The starting design was a 70-residue minibinder modelled against CdiI, a ribonuclease toxin immunity protein from Stenotrophomonas.

Target sequence: MIMLSLFEAYDDRDPQWVAKAYFDRIYELGIFVRVVGQLSSGNGYGVDGAYCAFPDPDSFYEEDRFEGVRFIYGQGDGAETLFLSGAEFFALMEAACKSYVESAGEGGVELIKIISESPLR

Starting binder sequence: GPKFVYSESLQRRVEAAFEEARALSQSGNARIARFFPPGVDDEELLRRHFMRSPARYEELRDALEELRAQ

Computed backbone of the complex, before any changes:
Amino acid sequence: MIMLSLFEAYDDRDPQWVAKAYFDRIYELGIFVRVVGQLSSGNGYGVDGAYCAFPDPDSFYEEDRFEGVRFIYGQGDGAETLFLSGAEFFALMEAACKSYVESAGEGGVELIKIISESPLR
Amino acid sequence: GPKFVYSESLQRRVEAAFEEARALSQSGNARIARFFPPGVDDEELLRRHFMRSPARYEELRDALEELRAQ
């Protein structure tokens, strides 16, 4: 049976729900391996209503000079923001990748290599 | 600085919002003009700021939506 999401049994009381929703969204869109390739290299990736960004301390804009890894999930007034530490981010990304490989998604072997070689470890 | 990439469809939406905002700024809308600081080229602003900063894009998008609601 193919899973509809990578993370199960979470809601808005889960302290990481925004980040889990982000990974589930990129999985649903069929771009998981490509996006994890970007994130594992420290490059952010966004779709409408789901963003993951790394700090830019040289940004003209103060809101881009944050600590950790920023996730945004939702539309308009319903959008929520979450900051994870680098360690929390990497652990969650690894959990998402493990779930993806267990679902027999395409590119699982490449994904394992991407994660093992990530400079963010 | 770190890279940031939007999906292709989101890139088109960012570009469209930027063009709408540029037109409003050129027509004298003070609330939108604040997104266009003097001395910054429009292409640099789009490519180095709005395309790399979801927070900045969302701020602009929200401002445009607020204007339409008036």

The binder's short N-terminal strand lay alongside a strand of the target, making backbone hydrogen bonds with target Gly44 and Gly46. Binder Phe4, Tyr6 and Leu10 gathered around target Tyr51. The binder's third and fourth helices faced an acidic stretch of the target that also carried the aromatic rings of Phe60 and Tyr61. All structures and effects described here came from a structural model, so they are plausible predictions that no experiment has checked.

## Step 1: Position 55

The replacement Ala55→Asp, in the binder's fourth helix, ranked better than the starting design. Alanine had simply rested against target Glu63, whereas aspartate formed a salt bridge with target Arg70. Binder Arg56 also paired with target Glu63. These attractions probably outweighed the new carboxylate's closeness to target Asp64, and the variant became the current lead.

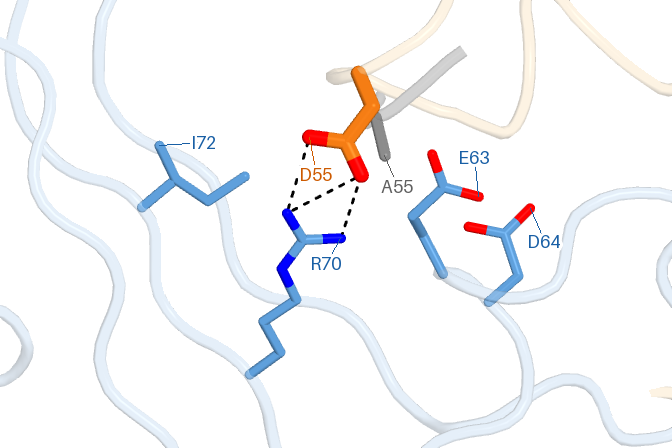
Ala55→Asp near target Glu63, Asp64 and Arg70, with the old side chain in gray, the new one in orange and target residues in blue. Each close-up shows one of several predicted models, with close polar atoms joined by dashes; the text counts only contacts that most of the models share.

## Step 2: Position 52

With Arg52→Tyr in the third helix, the binder ranked worse. The arginine had formed a salt bridge with target Asp56, which a neutral ring cannot supply. Losing it was a likely cause, although the model could not place the variant reliably. Arg52 stayed.

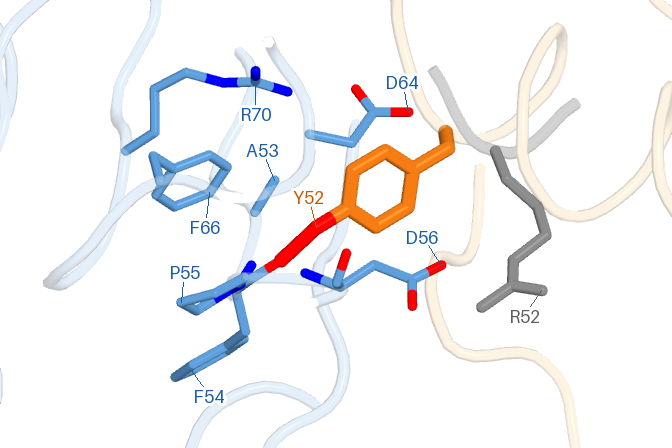
Arg52→Tyr beside target Phe54, Pro55 and Asp56.

## Step 3: Positions 4 and 62

Together, Phe4→Met and Asp62→Arg were predicted to make the design bind much more tightly. On the binder's strand, flexible methionine kept the ring's contacts with target Gly44, Tyr45, Tyr51 and Ala53, giving up Gly46. In the fourth helix, aspartate had made no lasting contact, while arginine reached target Asp77 in a salt bridge. Either replacement could have driven the gain, and both were carried forward.

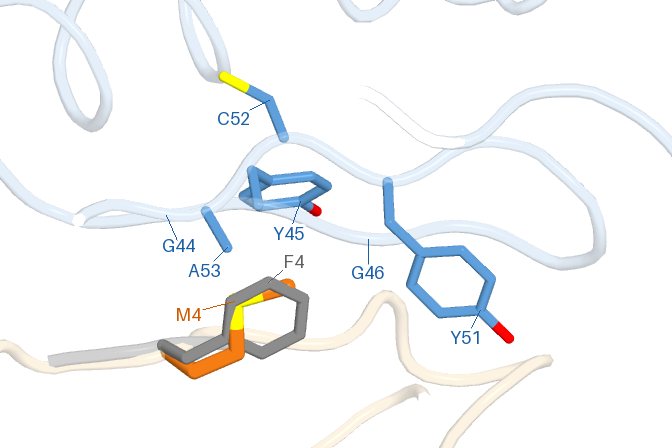
Phe4→Met among target Gly44, Tyr45, Tyr51 and Ala53.

## Step 4: Position 4

Met4→Tyr ranked far worse than the current lead. Tyrosine touched the same target residues as methionine, though binder Pro2 slipped off target Pro55 and Asp56. The contacts hardly explained so large a drop, but a rigid ring with a polar tip may have fitted poorly against the target's strands. Methionine was retained.

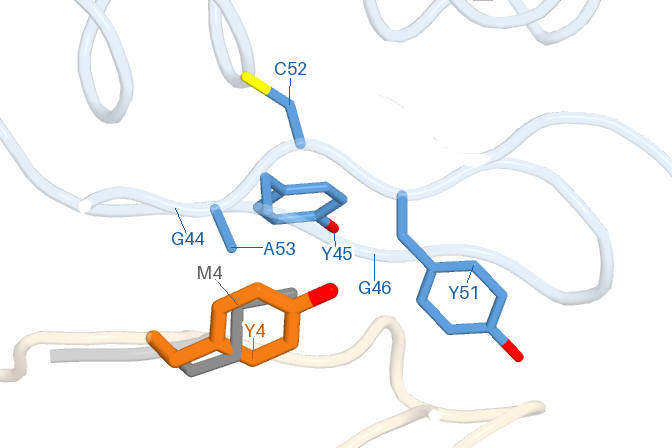
Met4→Tyr against target Tyr45, Tyr51 and Ala53.

## Step 5: Position 49

His49→Trp, in the third helix, gave a design predicted to bind much more weakly. Histidine had both leaned on target Tyr61 and hydrogen-bonded to it. Tryptophan spread across target Phe60 and Tyr61 without that bond, and binder Glu59 moved near the like-charged target Glu63. Extra aromatic surface apparently could not compensate, and the replacement was dropped.

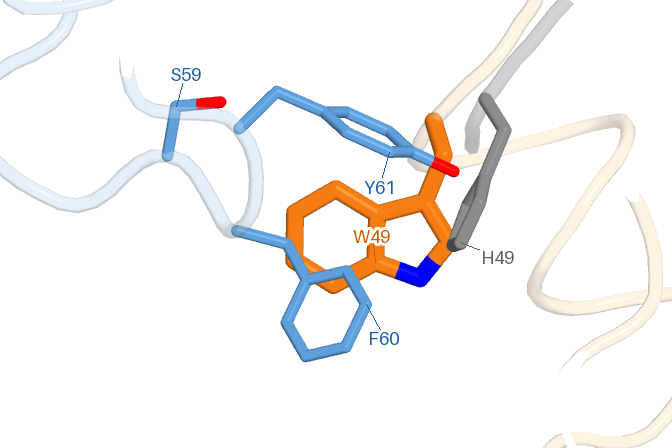
His49→Trp next to target Ser59, Phe60 and Tyr61.

## Step 6: Position 49 again

His49→Asn ranked worse than the current lead. Asparagine kept the hydrogen bond to target Tyr61 but no longer lay against it. Taken with the tryptophan result, this suggested that the site rewarded a compact polar ring able to do both jobs. Histidine remained.

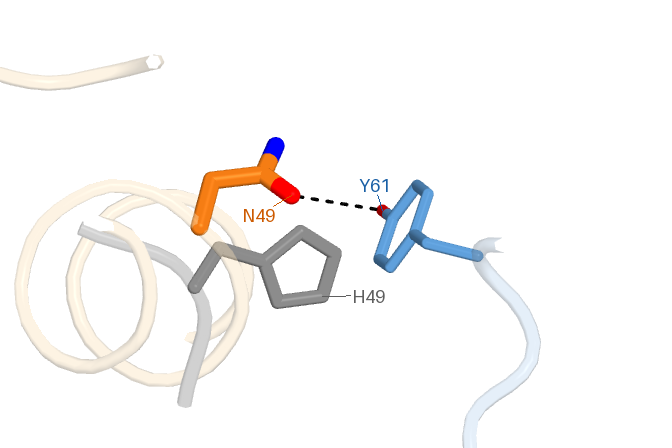
His49→Asn facing target Tyr61.

## Step 7: Positions 4 and 10

Combining Met4→Tyr with Leu10→Asn ranked far worse, and the pair was discarded. Leucine, in the first helix, had covered target Gly46, Val47, Asp48 and Tyr51, but the variant had no trustworthy pose for comparison. Since Met4→Tyr alone had caused a large drop, this step said little about asparagine.

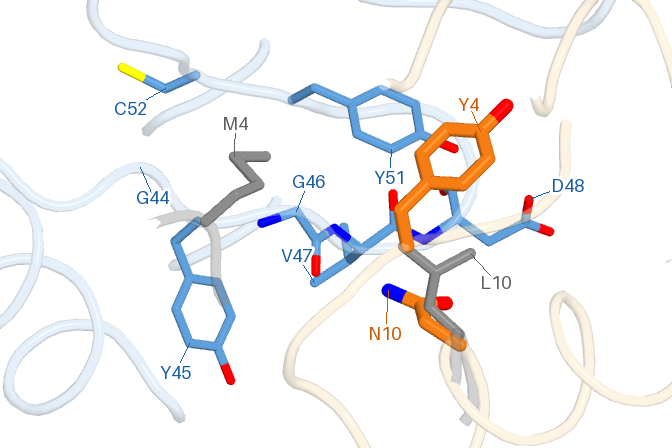
Met4→Tyr and Leu10→Asn laid onto the earlier design's pose, near target Tyr45, Val47, Asp48 and Tyr51.

## Step 8: Positions 10, 56 and 62

A variant carrying Leu10→Pro, Arg56→Lys and Arg62→Glu ranked far worse and was set aside. Its placement was uncertain, so only general chemistry offered reasons. Proline could have distorted the first helix, lysine might not have reproduced arginine's contacts with target Tyr61 and Glu63, and glutamate would be repelled by target Asp77. Their separate effects remained unknown.

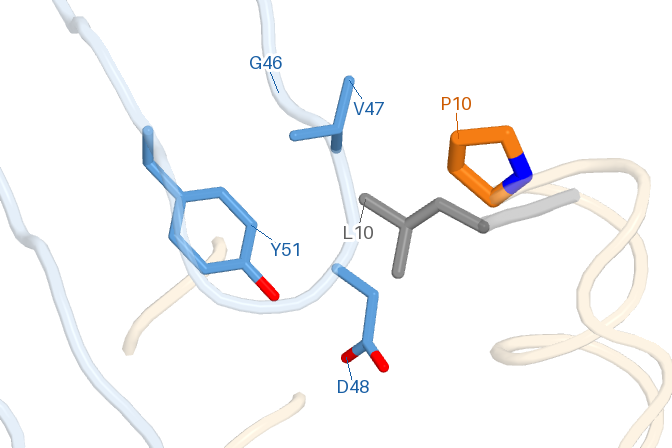
Leu10→Pro laid onto the earlier design's pose, beside target Gly46, Val47, Asp48 and Tyr51.

## Step 9: Position 6

Tyr6→Ile, on the binder's strand, left the ranking essentially unchanged. Isoleucine touched target Gly46 where tyrosine had touched Tyr51. Elsewhere, binder Pro37 and Val40 settled onto target Phe60, while binder His49 lost its hydrogen bond to target Tyr61. The aromatic ring seemed dispensable, but the current lead kept it.

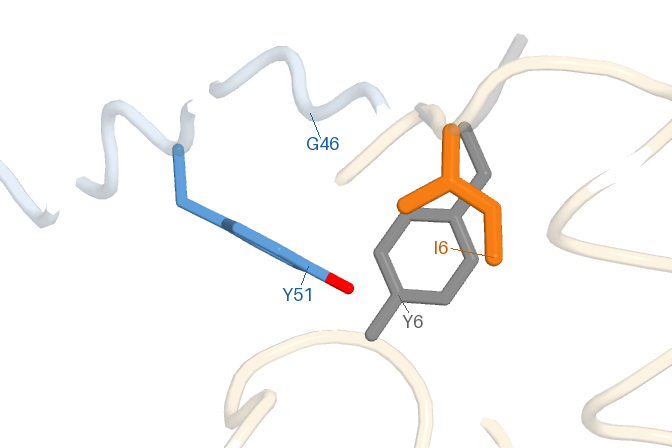
Tyr6→Ile near target Gly46 and Tyr51.

## Step 10: Position 1

At the N-terminus, Gly1→Lys ranked about level with the current lead. Glycine had grazed target Asp56, and lysine only brushed Asp56 and Asp58, forming no salt bridge. Binder Pro2 also left the target loop. A charge on a probably mobile chain end seemed to offer little, and it was not adopted.

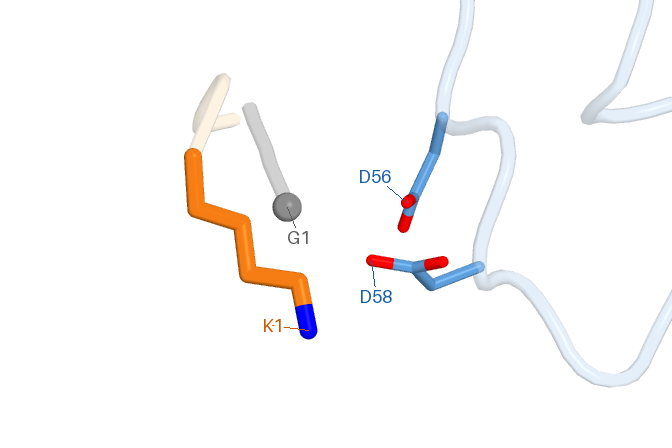
Gly1→Lys near target Asp56 and Asp58.

## Step 11: Position 7

After Ser7→Ala, the design was predicted to bind far more weakly. Both residues made the backbone hydrogen bond to target Gly46, so direct contacts did not explain the loss. Binder Leu10 drew away from Gly46, and binder His49 lost its bond to target Tyr61. The serine hydroxyl may have steadied the turn from strand to first helix, as serines often do. Serine was kept.

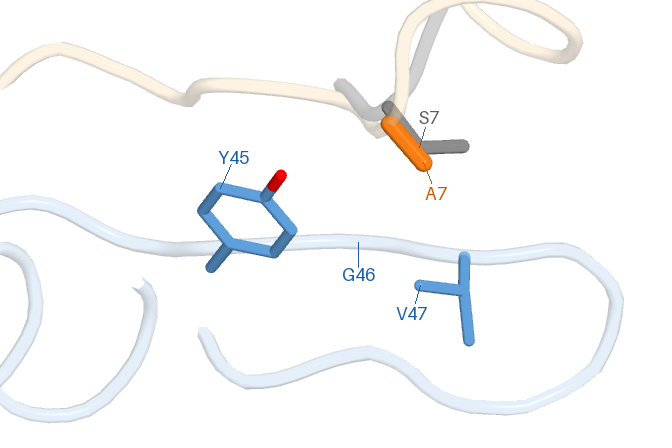
Ser7→Ala alongside target Tyr45, Gly46 and Val47.

## Step 12: Position 3

Lys3→Asp, just before the binder's strand, ranked better and became the current lead. Aspartate gave up lysine's contact with target Asn43 but preserved the backbone bond to target Gly44. Binder Gly1 gained a backbone hydrogen bond with target Gly42, extending the pairing between the chains. Any benefit was probably indirect, since the new side chain found no partner.

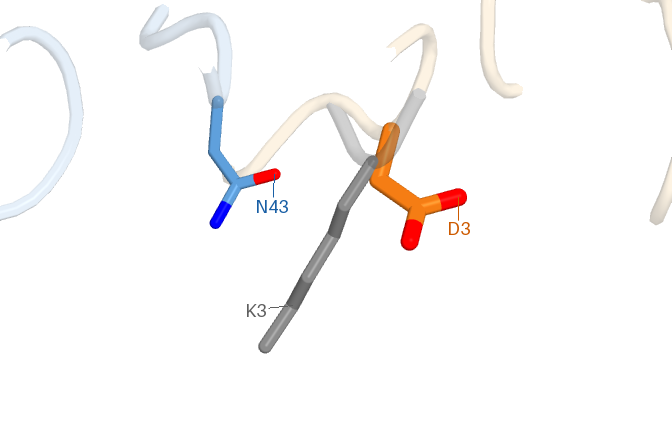
Lys3→Asp beside target Asn43.

## Step 13: Positions 3, 45 and 55

Made together, Asp3→Arg, Leu45→Glu and Asp55→Gln ranked better than the current lead, and all were carried forward. Arginine restored contact with target Asn43, although binder Gly1 lost its bond to target Gly42. In the third helix, leucine had touched target Tyr61, and glutamate lay against Phe60 instead.

Binder Asp55 had by then merely rested on target Arg70, whereas glutamine hydrogen-bonded to it and touched target Glu63. A neutral amide plausibly suited a spot flanked by both charges, but no replacement could be credited alone.

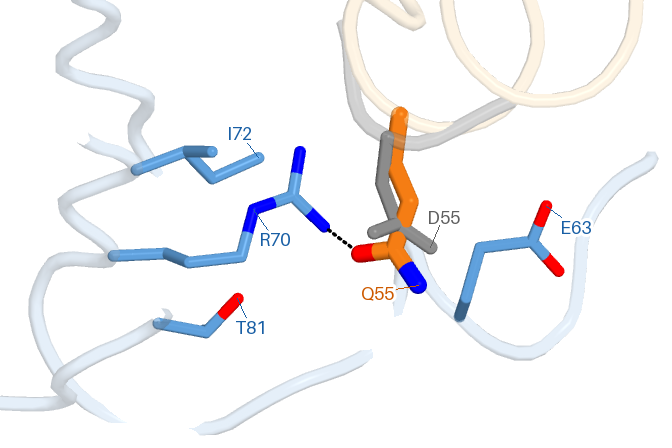
Asp55→Gln near target Glu63, Arg70 and Ile72.

## Step 14: Positions 4 and 36

Met4→Phe with Phe36→Leu was predicted to bind more weakly, and neither was kept. The ring at position 4 added contacts with target Gly46 and Tyr51, but binder Tyr6 lost those same partners, perhaps through crowding. Loop position 36 only skimmed target Tyr61 with either residue. The result fitted a preference for methionine, though the leucine could also have disturbed the binder's fold.

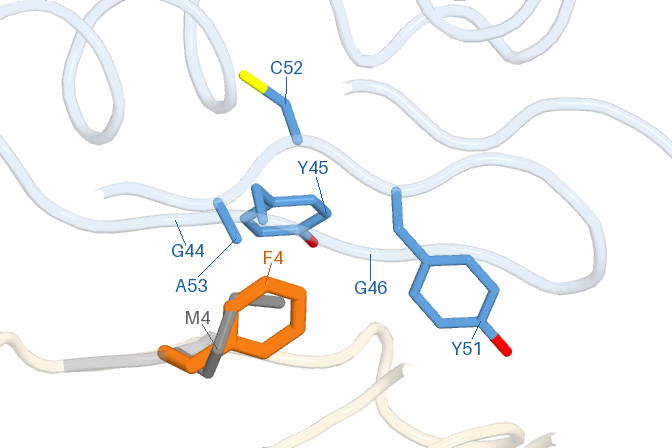
Met4→Phe among target Tyr45, Gly46, Tyr51 and Ala53.

## Step 15: Position 10

On its own, Leu10→Asn made no real difference to the ranking. Asparagine gave up leucine's contacts with target Gly46 and Tyr51, but hydrogen-bonded to the backbone of target Val47 and Asp48 and to the Asp48 side chain. Polar bonds apparently balanced the lost packing, which pointed to tyrosine as the main problem in step 7. The current lead retained leucine.

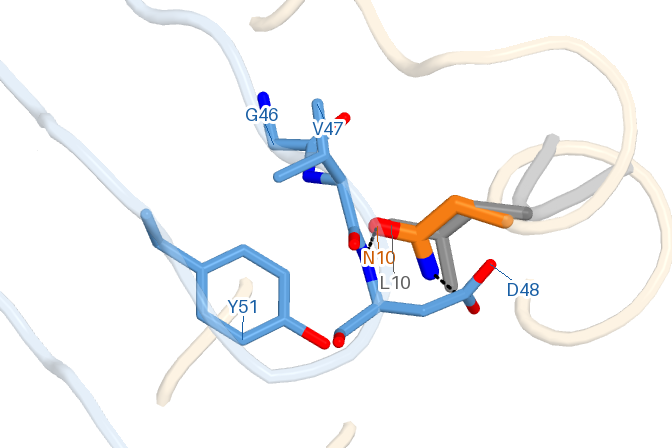
Leu10→Asn beside target Val47, Asp48 and Tyr51.

## Step 16: Positions 55 and 58

Gln55→Asp and Glu58→Ser, both in the fourth helix, together ranked far worse and were rejected. Aspartate exchanged glutamine's hydrogen bond for a salt bridge with target Arg70. Glutamate had lain against target Tyr51 and hydrogen-bonded to it, while the shorter serine made no lasting contact. Because aspartate had served earlier leads, losing Glu58 was the likelier cause, though this was not tested separately.

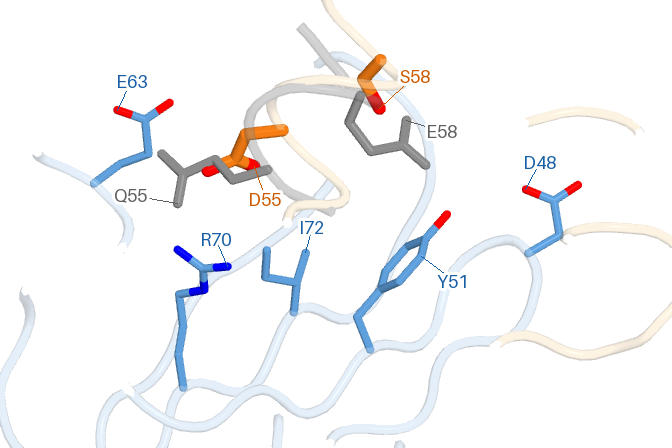
Gln55→Asp and Glu58→Ser near target Asp48, Tyr51, Glu63 and Arg70.

## Step 17: Position 56

The charge reversal Arg56→Glu was predicted to make the design bind much more weakly. From the fourth helix, arginine had rested on target Tyr61 and formed a salt bridge with target Glu63. Glutamate lost both interactions and put a negative charge beside Glu63, probably turning attraction into repulsion. Arginine stayed.

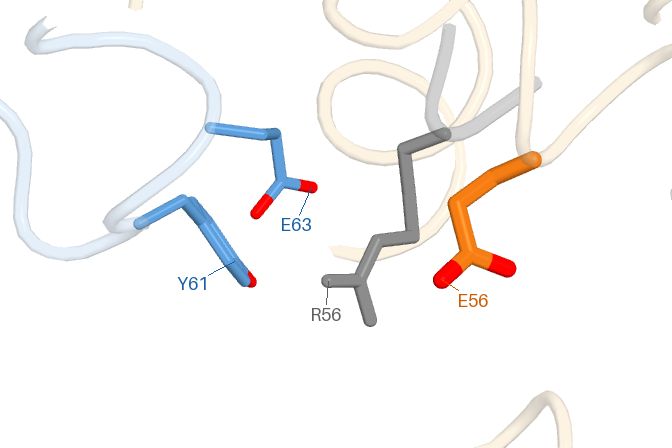
Arg56→Glu beside target Tyr61 and Glu63.

## Step 18: Position 5

Val5→Met ranked about the same as the current lead and was not taken up. Both residues touched target Gln38 and Tyr45 and made backbone bonds with target Gly44 and Gly46. This strand position seemed to work mainly through its backbone, with little to gain from a longer side chain.

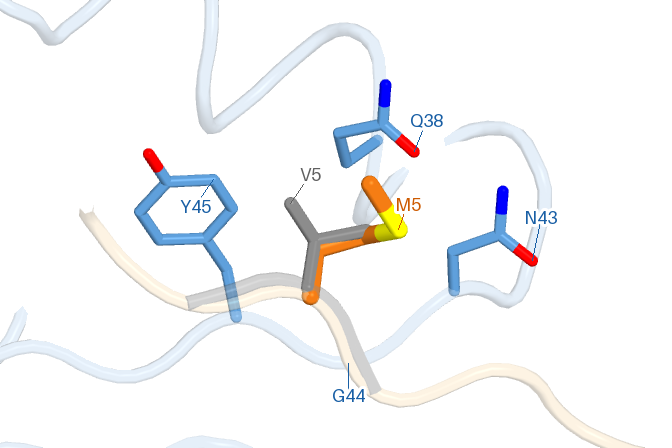
Val5→Met near target Gln38, Gly44 and Tyr45.

## The final design and what the target wants

The best design overall came from step 13. It ranked far better than the start, had a confidently predicted interface, and differed by Lys3→Arg, Phe4→Met, Leu45→Glu, Ala55→Gln and Asp62→Arg.

Final binder sequence: GPRMVYSESLQRRVEAAFEEARALSQSGNARIARFFPPGVDDEEELRRHFMRSPQRYEELRRALEELRAQ

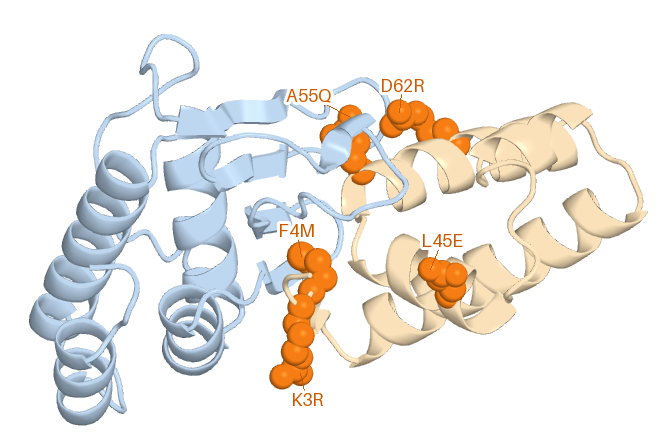
The final complex, with the target in pale blue, the binder in pale orange and side chains that differ from the start as orange spheres.

The predictions favored a binder whose residues 3 to 7 paired through their backbone with target Gly44 and Gly46, with flexible methionine at position 4 and serine at 7. Binder positions 5, 6 and 10 tolerated alternatives, and position 3 appeared in improved designs with either charge.

On the helices, the predictions favored histidine at binder position 49, by target Phe60 and Tyr61, and arginines at 52 and 56 to meet target Asp56 and Glu63. Position 55 suited a polar partner for target Arg70, and Glu58 probably mattered for holding target Tyr51. Arg62 arrived with a large gain, but its salt bridge to target Asp77 was absent from the final model, leaving its role uncertain.

The choices to avoid, by these predictions, were tyrosine at binder position 4, alanine at 7, tryptophan or asparagine at 49, and replacements that removed or reversed the positive charge at 52 or 56.